Fitting a nanobody to a cupin domain protein

The target, a cupin domain-containing protein from Pseudoclavibacter alba, presents a chemically mixed site, with glutamates scattered among leucines, methionines and stretches of loop. A binder has to cover the greasy parts without leaving nearby charges and backbone groups stranded. All structures and binding outcomes here are computed, and none has been measured.

Target: MMILTKHETLGTDKSGVRMQLIADASQTGGTATLQRVFLASNEPGASPHVHAYSFEAFFLQNGSMFFLEGECINEVRAGDVVLVPPGVHHAFAAGPCGAEANIVLTPGVERFDYFRLLAEVMEGRRPVGQLKEAGYIYDNVLVESANWEHFLLDHAITGERTEQM

Starting nanobody: QVKLEESGGGSVQAGGSLRLSCAASGHSFEDAIMGWFRQVPGKEREGVARITVKRDITWYADSVRDRFTISQDNAKNTVYLQMNSLKLEDTAIYYCTLRQGLGEAWAFGSAVWGQGTQVTVSS

Predicted structure:
């Protein structure tokens, strides 16, 4: 039995997203990678992307999310589970009250360094090109969806915070 | 760090036109949303227009649709707001915004705001 009680957290209250890195693949014998995400109200979460290797499950704990799966966009709420098979293009964003979800990849991918790199890129300490190259290493390949971009704009899910007013 | 510099504000009579510009400098991602908000003193900021940098997809508030046009010049990292048929109620401080996205990465950056430019429409 392994009890994990302290988690590395990426992001801040001002970023609109926080991510807890619970267990990377090496900690589960390659069986799984475990994370938790917290999204502020109307925060875009993940751009369209695909995993070639792992099945991904989202367990909604609080609030709601919009999910792109292929070309379909659905709202899911606390208590729902979203299953994304390998090869399926997907994206997500917070609903009006924000969202919290537990995320499981199986089999696991040793990928927490991808998220650490991502945080450094967004803070301006590393060039964005390193992140795009890393996507192939960490099985997190960006794809494009005009449908998703239209949806985000039409529903004002763009992450502008009023704290600057 | 990304910085936004707005220009093109000023005073104009009702029915006139103005063109706002917003130049971005510093590091930025191609997968960004830029836009314009406006604020009348004592009221909340409201979105006016947005554009996705990569695909040139646009959105407009109903109050400005068909009068305002958002566009971009990627070679100059600049977004424009062409404001035609201006009305008294368009008087406000106009703010340029930029939000960067990248994979699972819209996550860790805050939106960037310009300092604002005053637009005043008179009768």
């Amino acid at each position: 039995m392994m009890i994990l009680t302290k988690h590395e957290t990426l992001g801040t209250d001002k970023s609109g997203v926080r991510m807890q890195l619970i267990a990377d693949a090496s900690q589960t014998g390659g069986t799984a990678t475990l994370q938790r995400v917290f999204l502020a109200s109307n925060e875009p979460g993940a751009s369209p992307h695909v995993h070639a290797y792992s099945f991904e499950a989202f367990f909604l704990q609080n609030g709601s999310m919009f999910f792109l799966e292929g070309e379909c966009i659905n709202e899911v709420r606390a208590g729902d589970v979203v299953l994304v098979p390998p090869g399926v293009h997907h994206a997500f964003a917070a609903g009006p009250c924000g969202a919290e979800a537990n995320i499981v990849l199986t089999p696991g991918v040793e990928r927490f360094d991808y998220f650490r790199l991502l945080a450094e890129v967004m803070e301006g300490r590393r060039p964005v090109g390193q992140l795009k190259e890393a996507g192939y290493i960490y099985d997190n390949v960006l794809v494009e969806s005009a449908n998703w971009e239209h949806f985000l704009l039409d529903h004002a899910i763009t992450g502008e915070r009023t704290e600057q007013m | 760090q990304v910085k936004l510099e707005e220009s093109g504000g000023g005073s104009v009579q009702a029915g006139g036109s103005l063109r706002l510009s917003c130049a971005a400098s510093g590091h930025s991602f191609e997968d960004a949303i830029m836009g314009w908000f406006r604020q009348v003193p004592g009221k909340e900021r409201e979105g006016v227009a947005r554009i996705t940098v990569k695909r040139d997809i646009t959105w407009y508030a109903d109050s400005v649709r068909d009068r305002f046009t958002i566009s971009q010049d990627n070679a100059k990292n600049t977004v424009y707001l062409q404001m035609n048929s201006l009305k008294l109620e368009d008087t406000a401080i106009y703010y340029c915004t930029l939000r960067q996205g990248l994979g699972e990465a819209w996550a860790f950056g805050s939106a960037v705001w310009g300092q604002g430019t005053q637009v005043t429409v008179s009768s």

Numbering runs sequentially along each chain, not by an antibody scheme. Swaps are always in the nanobody, and each candidate is made from, and compared with, the running best.

1. With F29L/T52V, predicted affinity is lower, and no reliable pose emerges. Phe29 had rested on the target's Val128, while Thr52 hydrogen-bonded to its Glu149. Leucine offers less surface and valine has no hydroxyl, so either swap could be responsible.

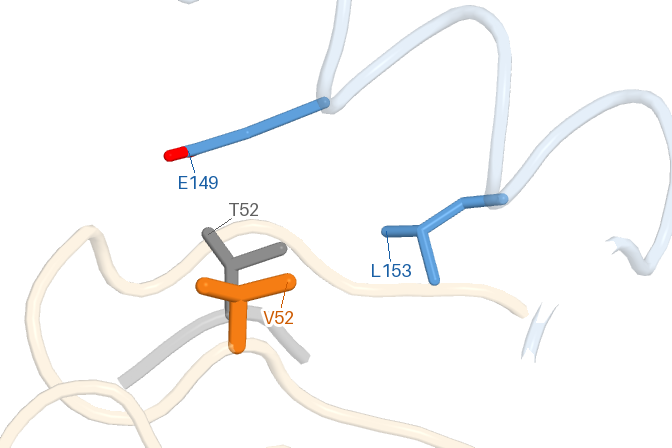
T52V beside Glu149 and Leu153, with the old side chain gray, the new one orange and target residues blue. In every panel, a dashed line is a polar contact in that particular model; only those that persist from model to model count as bonds in the text.

2. L102R/E104D sends predicted affinity sharply down. Both original CDR3 residues only graze the target around its Ser47, and the candidate cannot be placed with confidence. Those faint contacts do not explain so large a loss.

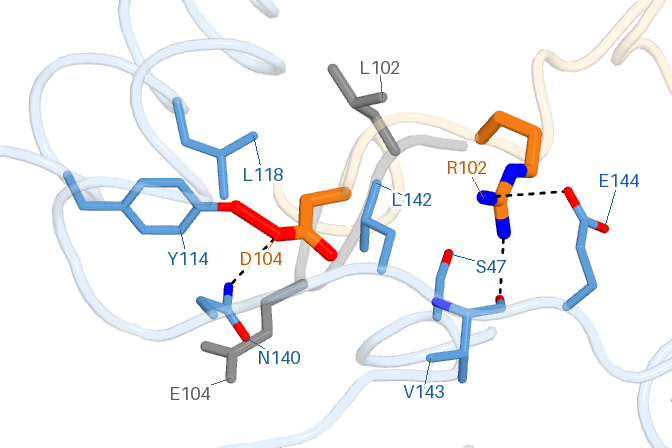
L102R and E104D near the target's Ser47, Tyr114, Leu118 and Asn140.

3. Predicted affinity for K54E/R99Y is far lower. Lys54 and Arg99 had formed salt bridges with the target's Glu144 and Glu43, respectively. There is no dependable new pose, but removing both positive charges and adding an acid plausibly suits these glutamates poorly.

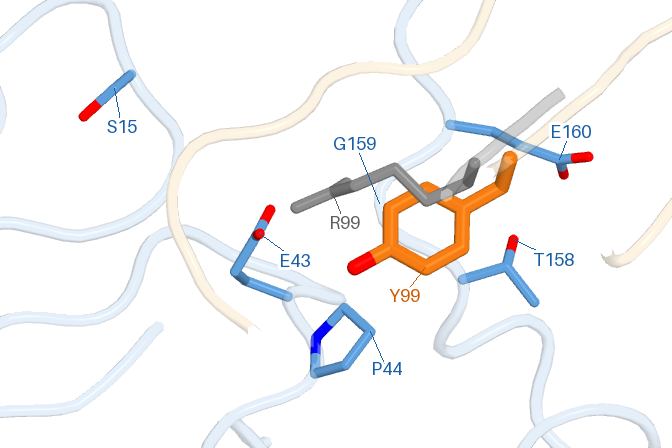
R99Y with the target's Glu43, Pro44 and Gly159.

4. D31Y/W106P leaves predicted affinity essentially unchanged, so neither swap is kept. Tyr31 reaches the target's Lys132 and Leu142, where aspartate had no steady partner. Pro106 settles against target Val17, Gly45 and Phe92, whereas tryptophan only brushed Gly45. The added contacts bring no net benefit.

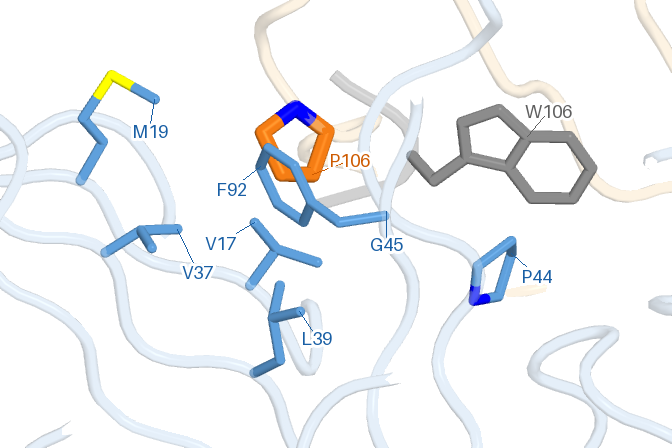
W106P near the target's Val17, Gly45 and Phe92, with the old binder laid onto the new pose.

5. R99K raises predicted affinity and becomes the running best. Lysine keeps the salt bridge to the target's Glu43 and adds packing on Pro44, although backbone hydrogen bonds to target Gly159 and Ser47 disappear. The slimmer cation may simply fit this loop better.

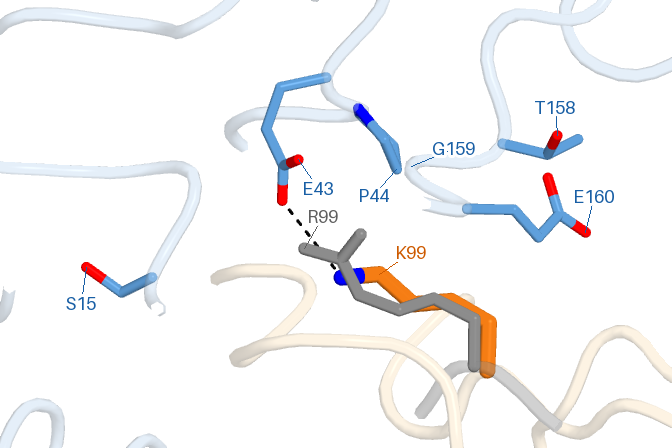
R99K among the target's Glu43, Pro44 and Gly159.

6. With R50S/T58S, predicted affinity falls steeply and the pose becomes uncertain. Arg50 had lain across the target's Leu153 and Thr158 and paired with Glu160, which serine is too short and uncharged to imitate. Thr58 was hardly in contact, making Arg50 the likelier loss.

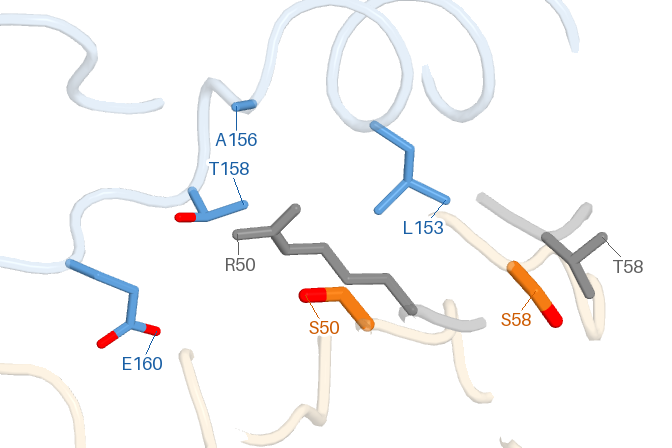
R50S and T58S by the target's Leu153, Thr158 and Glu160.

7. R55V/T97L gives much lower predicted affinity and no trustworthy pose. Arg55 had bridged to the target's Glu144 and Glu149, and Thr97 sat at the edge of Glu160. Both swaps put pure hydrocarbon beside carboxylates, a possible cost that cannot be assigned to either alone.

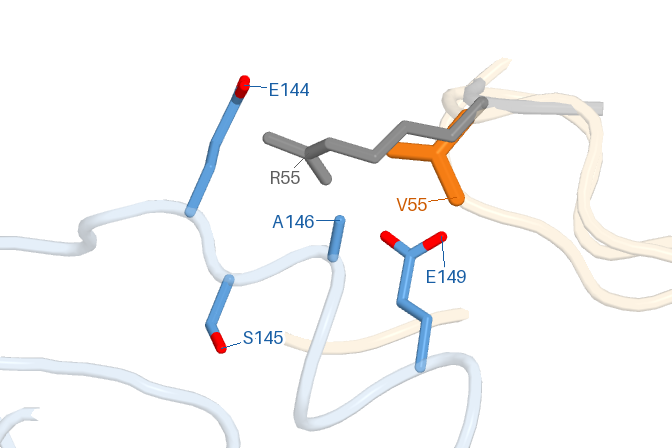
R55V near the target's Glu144, Ala146 and Glu149, with the variant laid onto the earlier design's pose.

8. Under T52S, predicted affinity falls. Serine preserves the hydrogen bond to the target's Glu149 but gives up threonine's packing on Glu149 and Leu153, and the binder's Arg50, Ile57 and Lys99 each lose a contact. The methyl group appears to matter even with the hydroxyl intact.

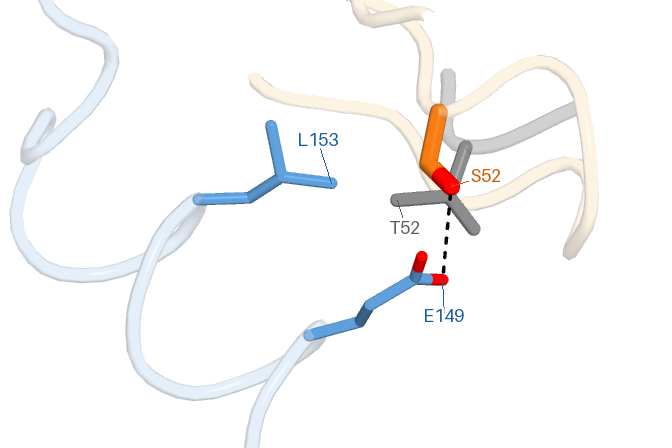
T52S against the target's Glu149 and Leu153.

9. Predicted affinity rises with S28T/K54R, the new running best. Position 28 has no stable contact either way, and Arg54 only skims the target's Glu144, where lysine made a salt bridge. Elsewhere, the binder's Asp31 gains a hydrogen bond to target Ser47 and Leu102 meets Leu118, while Phe108 leaves Met122. The swapped residues' own contacts do not account for the gain.

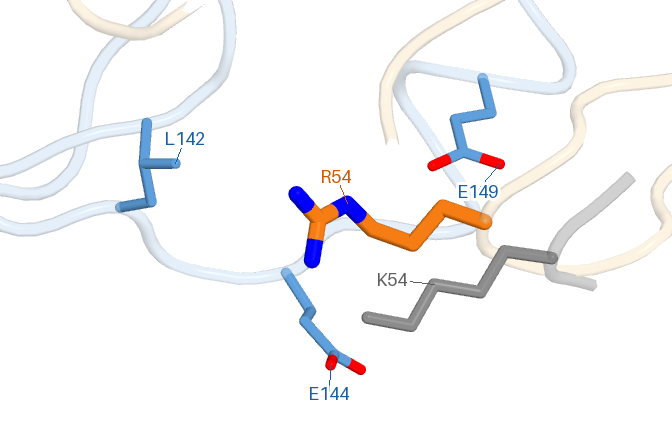
K54R beside the target's Leu142, Glu144 and Glu149.

10. R55S/W106P yields higher predicted affinity, and both swaps are carried forward. Ser55 trades arginine's salt bridge with target Glu144 for a hydrogen bond to Glu149, so a positive charge is dispensable here. Trp106 had by now been lying along the target's Pro44 to Ala46, whereas proline nestles against nonpolar Val17, Leu39 and Phe92. The binder's Ala105 also picks up target Phe115. Since W106P was part of a neutral pair in candidate 4, it cannot take sole credit.

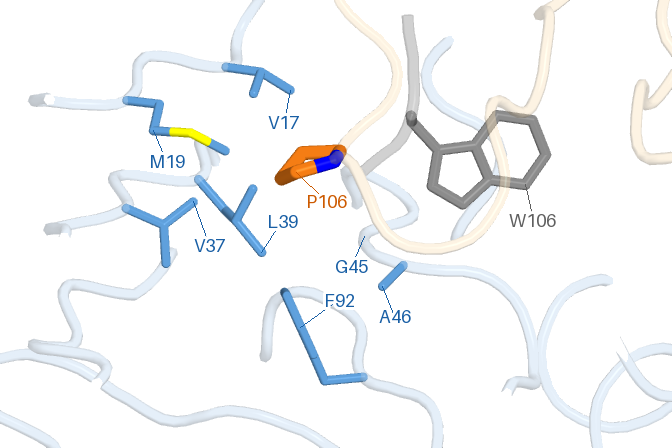
W106P with the target's Val17, Leu39, Gly45 and Phe92.

11. For Q100V/S110G, predicted affinity is lower. Valine loses the contact that Gln100 made with the target's Met122, and glycine lacks the hydroxyl that Ser110 offered to the backbone of target Lys14. Both swaps shorten a side chain and give up an interaction, so either may contribute.

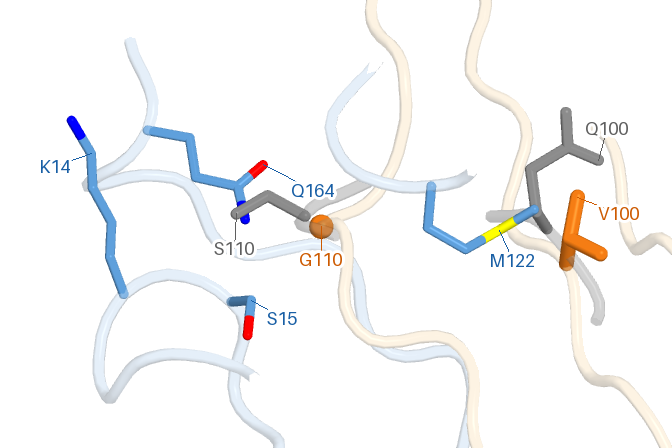
Q100V and S110G near the target's Lys14, Ser15 and Met122.

12. L102V/E104G lifts predicted affinity and takes over as the running best. Val102 retains leucine's packing on the target's Leu118 and Met122 and adds a backbone hydrogen bond with Ser47, as the binder's Asp31 and Gly103 lose their bonds to that residue. Gly104 surrenders glutamate's packing and its salt bridge with target Arg111, but its backbone bonds to His49, and Gly103 now bonds to target Asn140. Smaller side chains may let the loop's main chain sit closer.

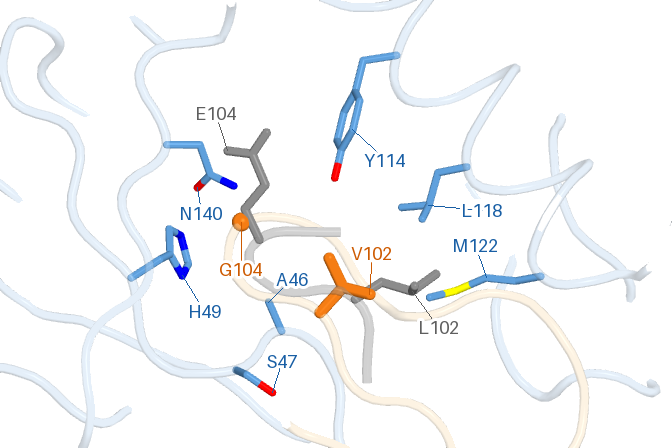
L102V and E104G among the target's Ser47, His49, Leu118, Met122 and Asn140.

13. Predicted affinity drops a long way with W59Y/T97K, and no convincing pose is found. Trp59 had covered the target's Leu153, and Thr97 had come to hydrogen-bond with Glu160. Lysine might seem a natural partner for that acid, but it may be too long for the space, or tyrosine may cover the leucine less well.

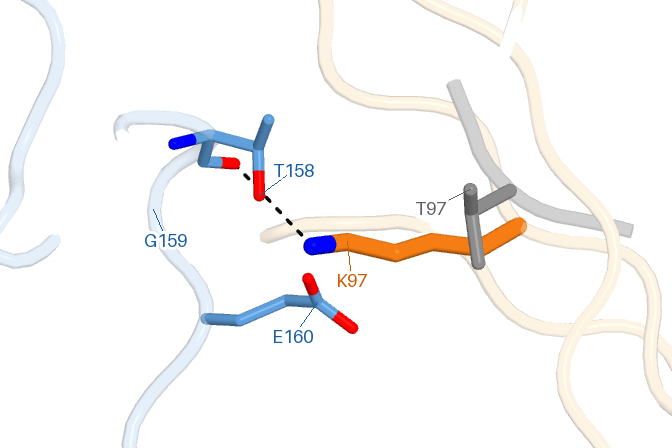
T97K next to the target's Thr158, Gly159 and Glu160.

14. R50M makes predicted affinity much lower. Methionine still packs on the target's Leu153 and Thr158, but the hydrogen bond to Thr158 and the salt bridge to Glu160 are gone, along with the binder's Trp113 contact with target Thr162. This lone swap points to arginine's charged tip as the important part, consistent with candidate 6.

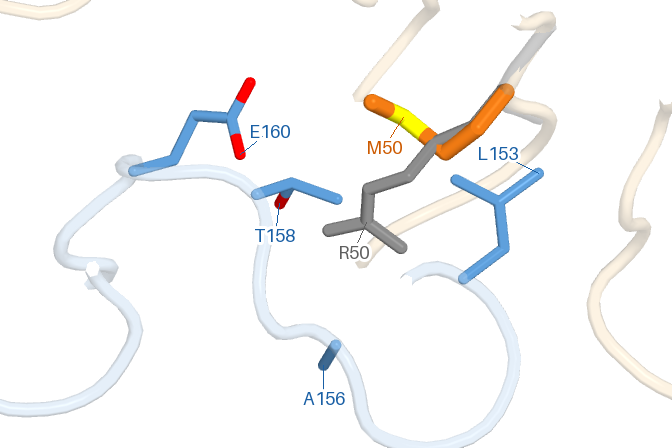
R50M with the target's Leu153, Thr158 and Glu160.

15. With F29R/I57W, predicted affinity falls heavily. Phe29 had packed against the target's Met122, Val128 and Leu131, a greasy patch that arginine scarcely reaches. Trp57 gains target Leu153 and a hydrogen bond to Asp154, but abandons isoleucine's contacts with Ala146 and Glu149. The binder's Thr52 and Thr97 also lose their hydrogen bonds, and its Glu30 ends up near the like-charged target Glu144, suggesting a wider disturbance.

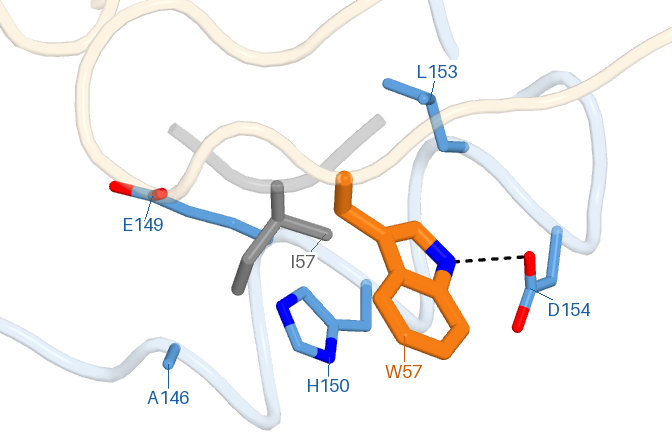
I57W along the target's Ala146, Glu149, His150, Leu153 and Asp154.

The overall best is candidate 12, which carries S28T/K54R/R55S/R99K/L102V/E104G/W106P. Its predicted affinity is far higher than that of the starting nanobody, and its interface is modelled with confidence.

Final nanobody: QVKLEESGGGSVQAGGSLRLSCAASGHTFEDAIMGWFRQVPGKEREGVARITVRSDITWYADSVRDRFTISQDNAKNTVYLQMNSLKLEDTAIYYCTLKQGVGGAPAFGSAVWGQGTQVTVSS

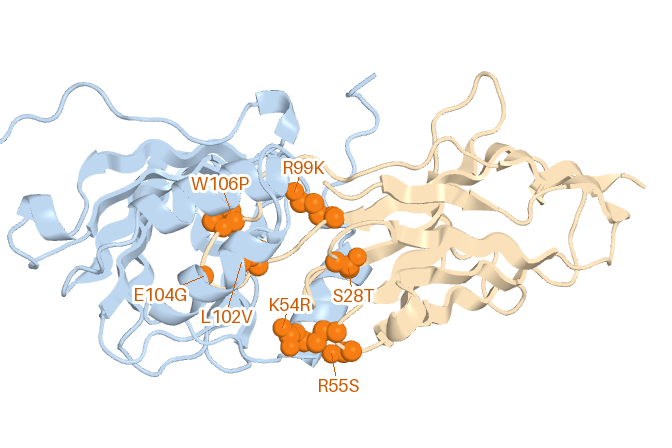
The final complex, with the target pale blue, the binder pale orange and side chains that differ from the start as orange spheres.

The predictions favor a binder that meets this target's glutamates with well-fitted polar groups. Single swaps give the clearest evidence: Arg50 for the target's Glu160, Lys99 for its Glu43, and Thr52, with both hydroxyl and methyl, for its Glu149 and Leu153. In the final model, Arg54, Ser55 and Thr97 add partners for target Glu144, Glu149 and Glu160, respectively.

The nonpolar surface is covered by the binder's Phe29, Ile57, Trp59 and Phe108, the last never varied but spanning target Leu10, Val17, Leu118 and Met122. In CDR3, the favored combination is compact Val102, Gly104 and Pro106, pairing backbone hydrogen bonds with close packing, while Gln100 and Ser110 keep their reach.

Avoid removing the charge at binder position 50 or trimming Thr52. More tentatively, since these were tried only in pairs, the predictions discourage an acid at 54, bulky residues at 57 or 97, and a charge at 29 or 102.